Antibody Fv design against a Bacillus YqaH family protein

The target is a YqaH family protein from Bacillus: MNLDKFLKNDREKAEELLKATHALVIESMLKAWIDKDYTACVKHAALIISHCQDLKRMETCKALQETLDALSEKEISRLGRGDLNQIK

The starting Fv, numbered sequentially along each chain, is: VH: QVQLVQSGAEVRKPGASVTVSCKTSGYTFTGSNIVWVRQAPGQGLEWMGVIILAVNVAYFAQKFKGRVTLTRDTSTSTVFMELSSLRSDDTAIYYCARKEYYFSDDDWVGRIDFWGQGTLVTVSS VL: DIVMTQSPLSLPVTPGEAASISCRSSQSLSIFGGPTLLDWYLQKPGQSPQLLIYLVSNRFTGVPHRFSGSGSGTEFTLKISRVEAEDVGVYYCMQSLYSYTFGQGTKVEIK

Here is the predicted structure of the unmutated complex.
Amino acid sequence: MNLDKFLKNDREKAEELLKATHALVIESMLKAWIDKDYTACVKHAALIISHCQDLKRMETCKALQETLDALSEKEISRLGRGDLNQIK
Amino acid sequence: QVQLVQSGAEVRKPGASVTVSCKTSGYTFTGSNIVWVRQAPGQGLEWMGVIILAVNVAYFAQKFKGRVTLTRDTSTSTVFMELSSLRSDDTAIYYCARKEYYFSDDDWVGRIDFWGQGTLVTVSS
Amino acid sequence: DIVMTQSPLSLPVTPGEAASISCRSSQSLSIFGGPTLLDWYLQKPGQSPQLLIYLVSNRFTGVPHRFSGSGSGTEFTLKISRVEAEDVGVYYCMQSLYSYTFGQGTKVEIK
């Protein structure tokens, strides 16, 4: 499943956005494009961009959390056997 | 147990409007789309439109564009289809159906898996 | 618009015999090498349609193994290996590439 890119707390929302964006791209945007309905194309494209920006923010949050976890673990290793319970 | 329960039969005169409701249960309302299909007496299935519930975006078959409106009420998990400027050839059974997305073979796949019971709309002068 | 053409439109069968229903599309039902968006539905007398096969060949949950779908390009087939009395009804192919278009339907009846 593609949800590994997201923090566990974000996965339900991310899945909802992924499904909605897929329907926008494959169904509504494609139909608007085939029908040459450029007003609808602009409307759908704006929604696609907004959802992709939200998904990108969620990915960035995951990557940032991984970096922070790595830096905390490195600092603990440098100090020896630090108390990991205090970080939580 | 996914269910789509539609409102009861309607009778209208030409030129009027009708609204058919479709109440969903047994799944997350905004996690799927609702497709509207009709069937005239003795005829086949004809797509009318679809609403993407997560974003409240609808699109329609060309034949119905301008006459059909799809709306949602998230608080009651209900979708509404309004057909305006009714004609006698709009006499049909109207169905709502759920289009669900699932992940298969590294891609999202949509399928229409559950249907409402149908709503007969009769347009007669 | 994508036109879906079914044949035959009427198919009387003897119980236990095989049945075959053809569906032809006016254009390809896939984009960018993606899946082929061809589904099969059964509408039993007095009932709403029900999904049988999705993406050409995948049986939906609870659909008996006597139903199989195949095809490629613009030509698709639904087969019933041994028709049972409960299989009577109208069978529709449907495409969902960017809209939804049904074939005319094939009425399967016990002879």
């Amino acid at each position: 499943m593609n949800l590994d890119k997201f923090l566990k707390n974000d996965r339900e929302k991310a899945e909802e956005l992924l499904k909605a964006t897929h329907a926008l791209v494959i169904e509504s945007m494609l139909k608007a494009w085939i029908d040459k309905d450029y007003t609808a194309c602009v409307k759908h494209a704006a929604l696609i961009i907004s959802h992709c920006q939200d998904l990108k923010r969620m990915e960035t949050c995951k990557a940032l959390q991984e970096t922070l976890d790595a830096l905390s673990e490195k600092e603990i290793s440098r100090l020896g056997r630090g108390d990991l319970n205090q970080i939580k | 147990q996914v269910q789509l329960v539609q409102s009861g039969a309607e009778v209208r005169k030409p030129g009027a409007s009708v609204t058919v409701s479709c109440k969903t249960s047994g799944y997350t309302f905004t996690g799927s789309n609702i497709v509207w299909v009709r069937q005239a007496p003795g005829q086949g299935l004809e797509w009318m439109g679809v609403i993407i519930l997560a974003v409240n975006v609808a699109y329609f078959a060309q034949k119905f564009k301008g006459r059909v409106t799809l709306t949602r009420d998230t608080s009651t998990s209900t979708v509404f289809m309004e057909l305006s400027s009714l004609r006698s050839d709009d006499t049909a059974i109207y169905y709502c159906a759920r289009k669900e997305y699932y992940f298969s073979d590294d891609d999202w796949v949509g399928r229409i898996d559950f249907w409402g019971q149908g709503t007969l709309v009769t347009v007669s002068s | 618009d994508i036109v879906m053409t079914q044949s035959p439109l009427s198919l009387p069968v003897t119980p236990g015999e095989a049945a075959s229903i053809s569906c032809r599309s006016s254009q390809s039902l896939s984009i960018f090498g993606g899946p082929t968006l061809l589904d099969w539905y059964l509408q039993k007398p007095g009932q709403s349609p029900q999904l049988l096969i999705y993406l050409v060949s995948n049986r939906f949950t609870g659909v008996p193994h006597r139903f199989s779908g195949s095809g490629s390009g613009t030509e698709f087939t639904l087969k019933i290996s041994r028709v049972e009395a409960e299989d009577v009804g109208v069978y529709y192919c449907m495409q969902s590439l960017y809209s939804y278009t049904f074939g005319q339907g094939t009425k399967v009846e016990i002879k």

All structures and outcomes here are computed rather than measured, so every effect on binding is a prediction.

With heavy-chain T28N in place in the first round, predicted binding rises. The CDR-H1 threonine has no lasting contact with the target, whereas asparagine grazes target E12 and E16, and heavy-chain I52 picks up packing on target A20. The amide reaches a little farther and can donate hydrogen bonds, which probably suits this acidic patch. T28N is carried forward.

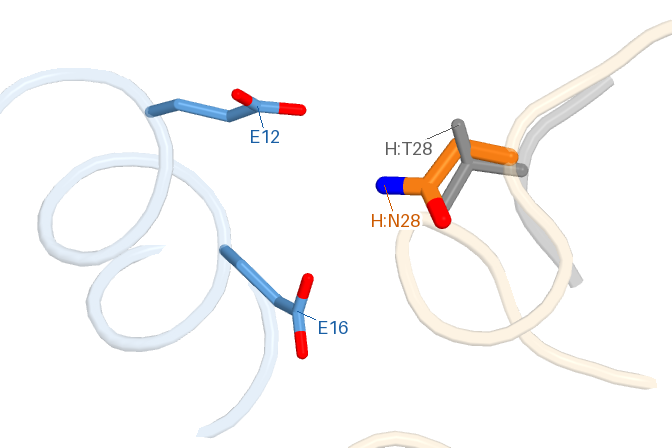
Heavy-chain T28N beside target E12 and E16, with the old side chain gray, the new one orange and target residues blue. The close-ups each come from a single predicted structure, whose polar contacts are dashed; the discussion ignores those that don't recur across predictions.

Heavy-chain G31R+V55G+Y101F is predicted to make a far looser binder than the best design so far. Beforehand, G31 brushes target E16 and K19, V55 rests on target H51, and Y101 lies against target K19, H22 and E27, hydrogen bonding to E27. The variant cannot be placed reliably, so its contacts are unknown. Losing the tyrosine hydroxyl, losing the valine side chain and crowding in an arginine are all plausible causes. The set is dropped.

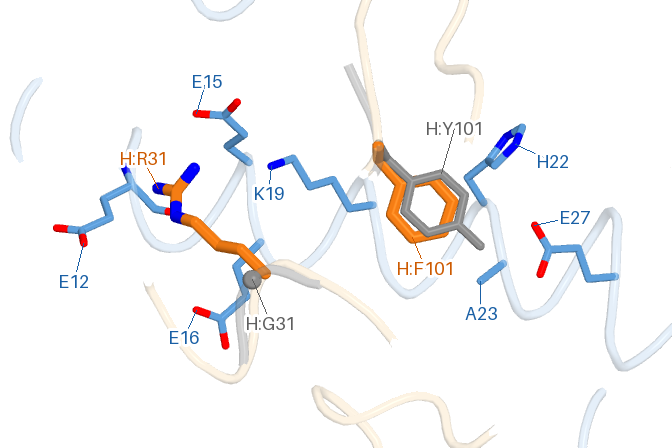
Heavy-chain Y101F and G31R, laid onto the earlier design's pose, near target E16, K19, H22 and E27.

For heavy-chain I52M+V55Y with light-chain L97Y, predicted binding is lower. In CDR-H2, methionine keeps the isoleucine's packing on target A23 and L24 but trades A20 for E27. Y55 adds target L24 and L47 and a hydrogen bond to H51, while light-chain Y97 only skims target L30. Elsewhere, heavy-chain T30, W47 and K65 lose their contacts with target E16, K31 and D37, respectively. The larger side chains may gain locally while shifting the fit as a whole, and none is kept.

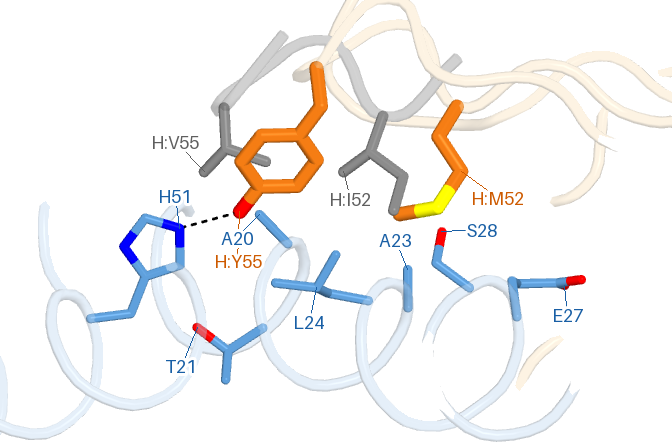
Heavy-chain I52M and V55Y with target A20, A23, L24, E27 and H51.

The sequence containing heavy-chain Y59H and light-chain I31L is expected to bind more tightly. Histidine preserves the tyrosine's packing on target E27, S28 and K31 but hydrogen bonds to S28 instead of E27, and the heavy-chain F60 backbone gains a hydrogen bond to target K31. In CDR-L1, leucine meets target L30 just as isoleucine does. The smaller ring may let CDR-H2 settle closer, though neither substitution is tested alone. Both go forward.

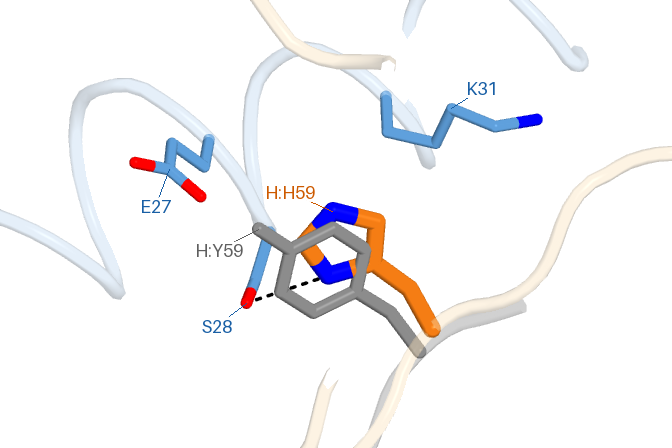
Heavy-chain Y59H beside target E27, S28 and K31.

In the next round, heavy-chain L53P+A54L+G110S is beneficial for predicted binding. Positions 53 and 110 have no persistent contact before or after. At 54, alanine reaches only target E16, while leucine also covers L17 and A20. Heavy-chain Y101 and F103 gain packing, while heavy-chain W47 and V55 lose some and H59 gives up its bond to target S28. Covering more nonpolar surface is a likely reason for the gain, but proline and serine could also help by shaping their loops. All three are retained.

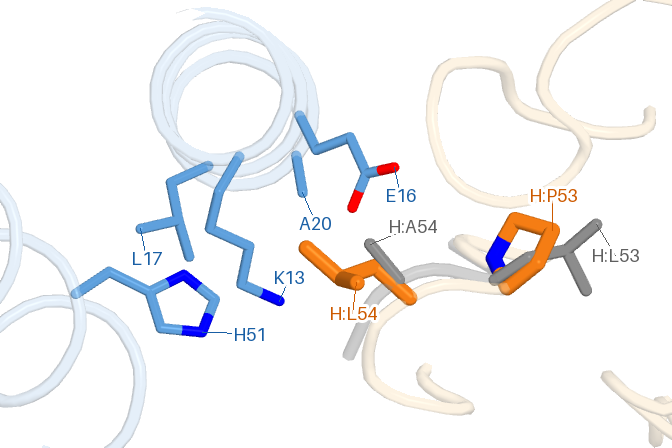
Heavy-chain A54L and L53P near target E16, L17 and A20.

With heavy-chain I52V+F103Y in place, predicted binding falls sharply. I52 sits against target A20, A23 and L24, but the shorter valine only grazes A23 and S28. In CDR-H3, F103 contacts target M1, L18, K19 and H22 and forms a backbone hydrogen bond with M1; tyrosine keeps only the packing on M1. Two conservative substitutions thus thin out separate patches, and either could account for the loss. Both are discarded.

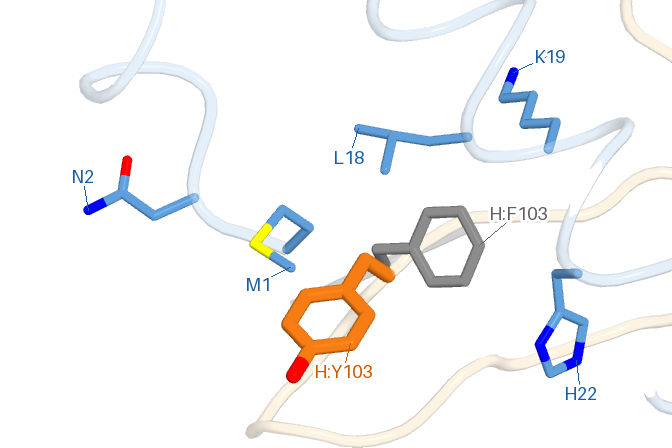
Heavy-chain F103Y with target M1, L18, K19 and H22.

Heavy-chain I52W with light-chain Y98L is predicted to give a much looser binder, and no dependable complex emerges. Tryptophan may be too bulky for the space that isoleucine fills over target A20, A23 and L24. In CDR-L3, leucine removes an aromatic ring that lies across target L30, K31 and I34. The two effects cannot be separated, and the best design so far stands.

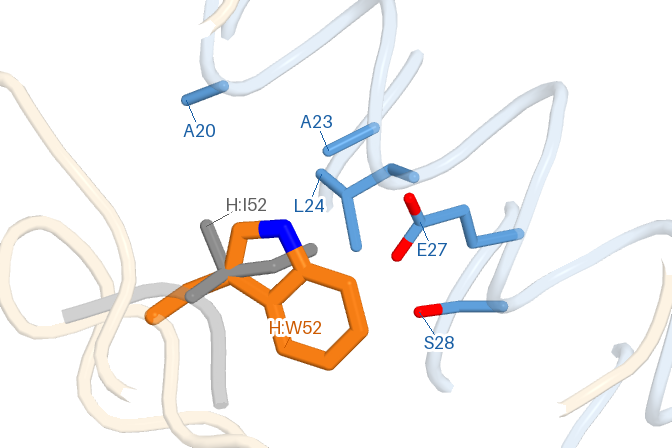
Heavy-chain I52W near target A20, A23, L24, E27 and S28.

For heavy-chain L54F with light-chain L97I+Y98F, computed binding is far lower. The substitutions alter the leucine against target E16, L17 and A20, the leucine at the edge of target I26 and E27, and the tyrosine on target L30, K31 and I34. The variant's placement is too uncertain to show which matters. All the replacements are hydrophobic, which suggests that hydrophobicity alone is not enough across these sites. None is adopted.

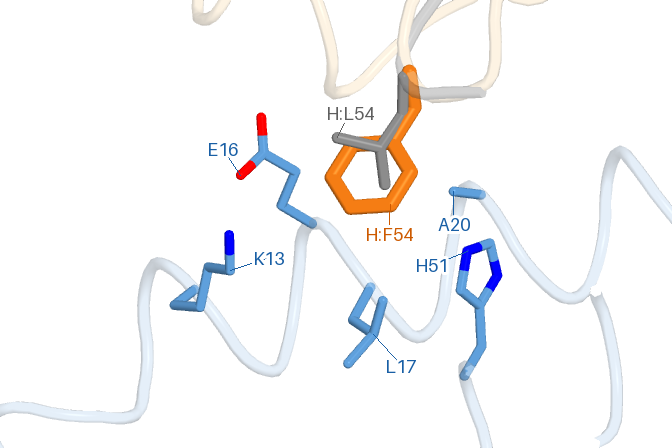
Heavy-chain L54F near target E16, L17 and A20.

The sequence containing heavy-chain V57A+F103Q and light-chain L97A is expected to bind much more loosely, again without a trustworthy bound structure. The alanines shorten side chains that meet target L24 and brush target I26 and E27. Glutamine puts a polar group where a ring contacts target M1, L18, K19 and H22. Lost nonpolar packing is a reasonable inference, and the set is left behind.

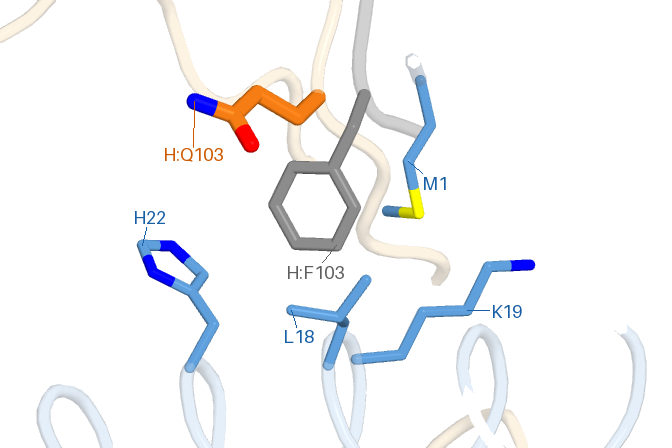
Heavy-chain F103Q with target M1, L18, K19 and H22.

For predicted binding, heavy-chain N33T+E100D is beneficial. The direct contacts do not explain why: position 33 still lightly touches target A23, and the shorter acid keeps the salt bridge to target K19. Elsewhere in the heavy chain, V57 reaches target H44, K65 pairs with target D35 and Y101 gains packing on target K19, while Y101 and W108 leave target I26. A small reseating of the Fv may be responsible. Both substitutions join the best design so far.

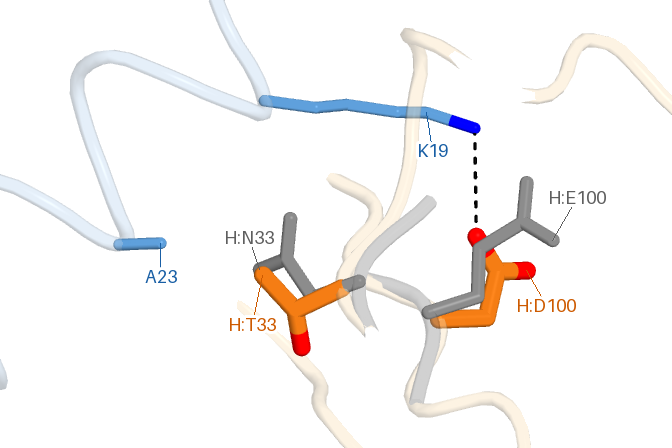
Heavy-chain E100D and N33T beside target K19 and A23.

With heavy-chain I52G+D100M+Y101R in place, predicted binding drops steeply, and the bound arrangement is unresolved. Glycine removes the side chain covering target A20, A23 and L24, and methionine cannot form the salt bridge to target K19. Arginine replaces the ring lying along target K19, H22, A23 and E27. Any of these could be costly, and none is kept.

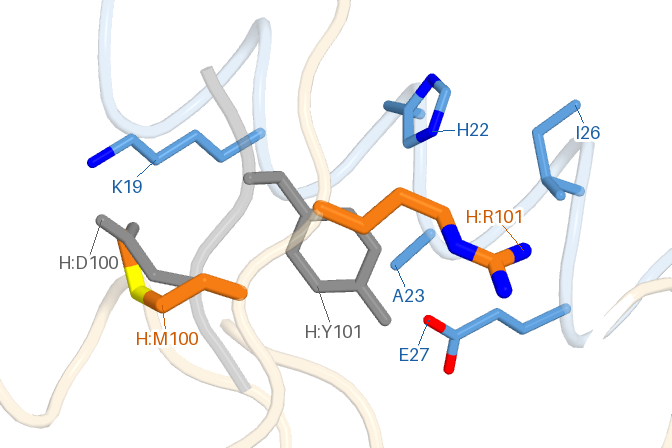
Heavy-chain Y101R and D100M near target K19, H22, A23, I26 and E27.

Heavy-chain D107Q with light-chain S30L is predicted to make the binder neither tighter nor looser. Neither position engages the target steadily in either form, which probably explains the tolerance. Light-chain L31 moves from target L30 to I26, and heavy-chain F103 loses its backbone bond to target M1, with no evident net effect. The pair is not carried forward.

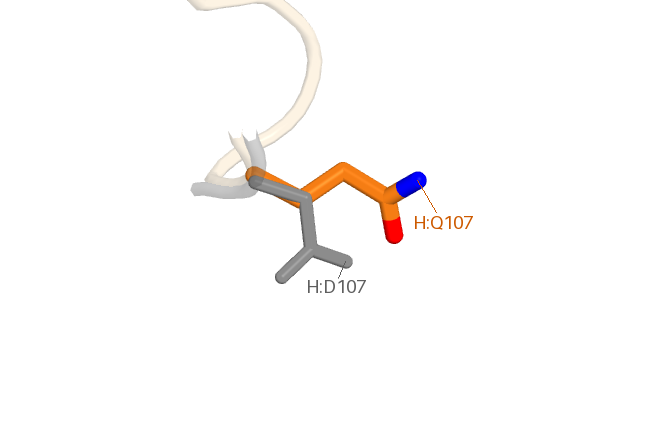
Heavy-chain D107Q, with no target residue close enough to draw.

For heavy-chain V50M+D100K+Y101T, predicted binding is much lower, and the model offers no reliable contacts. Lysine puts a positive charge where aspartate pairs with target K19, so repulsion is plausible. Threonine is too short to reproduce the tyrosine's reach from target K19 to E27, and methionine adds bulk where valine just meets E27. The best design so far is unchanged.

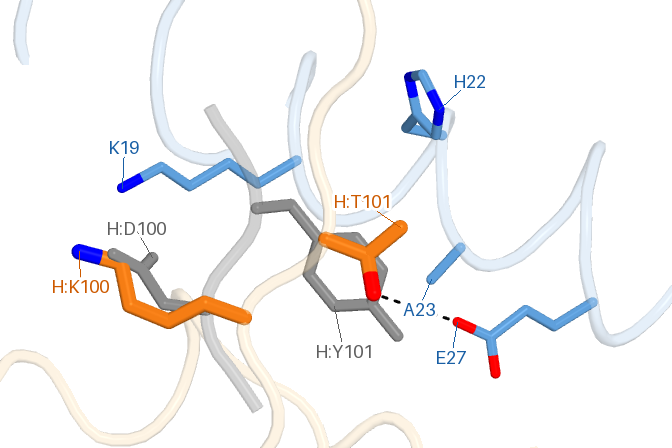
Heavy-chain Y101T and D100K near target K19, H22, A23 and E27.

The sequence containing light-chain L97A alone is expected to bind more loosely. Leucine only grazes target I26 and E27, and alanine loses even that. Light-chain Y98 comes off target L30 and heavy-chain V55 off target L24, and new contacts, including a hydrogen bond from Y98 to target D35, apparently fail to compensate. The leucine may help position its neighbors, and it stays.

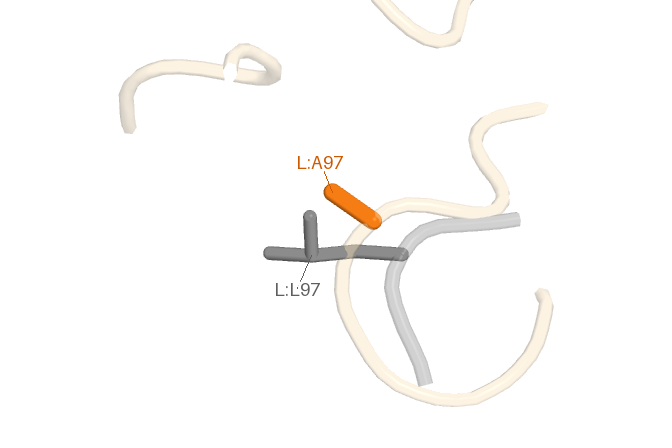
Light-chain L97A, with no target residue near enough to show.

Heavy-chain D106G with light-chain S99T is inconsequential for predicted binding. Position 106 has no stable target contact either way. T99 gains packing on target K31, while heavy-chain K65 loses its salt bridge to target D35 and F103 its backbone bond to target M1. The gain and losses may cancel or may each be minor. Neither substitution is retained.

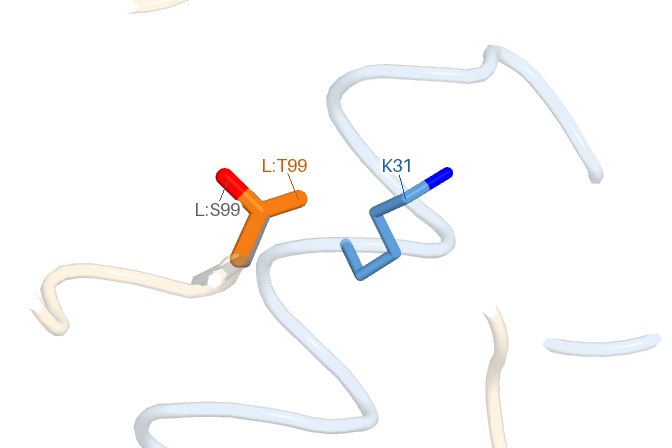
Light-chain S99T beside target K31.

With heavy-chain Y102I and light-chain Y98L in place, predicted binding falls. Y102 has only a glancing contact with target M1, which isoleucine loses. Y98 spans target L30 and I34, whereas leucine holds only I34. Reduced coverage of that hydrophobic patch is a likely cause, although the round does not isolate it. Both are dropped.

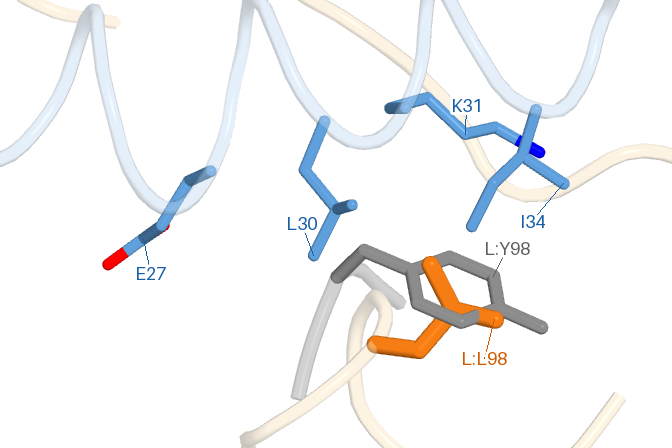
Light-chain Y98L with target E27, L30, K31 and I34.

Light-chain L97S is predicted to make a looser binder than the best design so far. Serine gives up the light touch on target I26 and E27, and heavy-chain I52, L54 and V57 lose packing on target A20, L17 and H44, respectively, despite gains at heavy-chain H59 and Y101. As with alanine, a small residue here comes with changes across the interface, suggesting that leucine's bulk helps seat the two chains on the target. L97S is not kept.

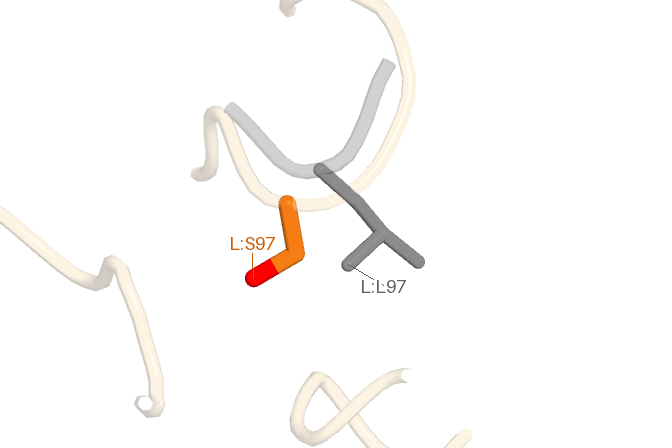
Light-chain L97S, with no target residue within drawing range.

The best design overall carries heavy-chain T28N+N33T+L53P+A54L+Y59H+E100D+G110S and light-chain I31L. It is predicted to bind far better than the starting Fv, and its interface is modeled with confidence.

Its sequence is: VH: QVQLVQSGAEVRKPGASVTVSCKTSGYNFTGSTIVWVRQAPGQGLEWMGVIIPLVNVAHFAQKFKGRVTLTRDTSTSTVFMELSSLRSDDTAIYYCARKDYYFSDDDWVSRIDFWGQGTLVTVSS VL: DIVMTQSPLSLPVTPGEAASISCRSSQSLSLFGGPTLLDWYLQKPGQSPQLLIYLVSNRFTGVPHRFSGSGSGTEFTLKISRVEAEDVGVYYCMQSLYSYTFGQGTKVEIK

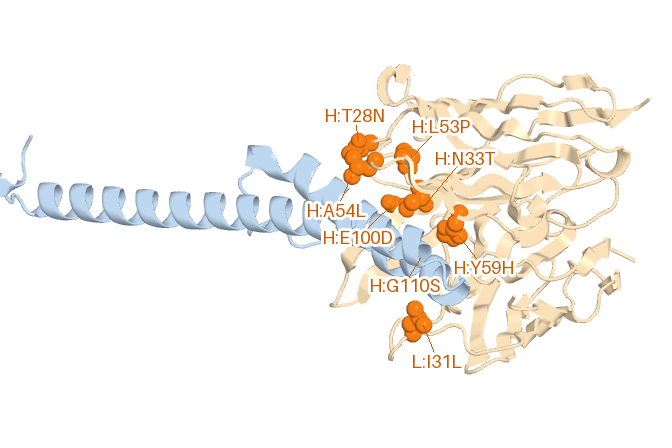
The whole final complex, with the target pale blue, the binder pale orange and side chains that differ from the start as orange spheres.

The predictions favor a binder that covers the nonpolar surface of this target's helices with closely sized side chains and gives the adjoining charges polar partners. Heavy-chain I52, L54, V55 and V57 form an aliphatic surface over target L17, A20, A23, L24 and L47. The heavy-chain aromatics Y101, F103 and W108 cover the region of target M1, L18, K19 and H22. Light-chain L31 and Y98 hold the patch at target L30 and I34, with leucine preferred at light-chain 97 despite its slight contact.

On the polar side, the favored design offers target E16 hydrogen bonds from heavy-chain N28 and T30, and target K19 an acid at heavy-chain 100. Target E27 is met by heavy-chain K99 and Y101 and light-chain Y100, with heavy-chain H59 packed alongside.

The clearest thing to avoid is shrinking light-chain L97, since alanine and serine each lower predicted binding on their own. Every variant that replaces heavy-chain I52, Y101 or F103, replaces light-chain Y98, or removes the acid at heavy-chain 100 also fares worse, though always in company with other substitutions. The predictions therefore favor keeping these residues, even over close chemical relatives, while the substitutions tried at heavy-chain 106 and 107 and light-chain 30 and 99 make little difference.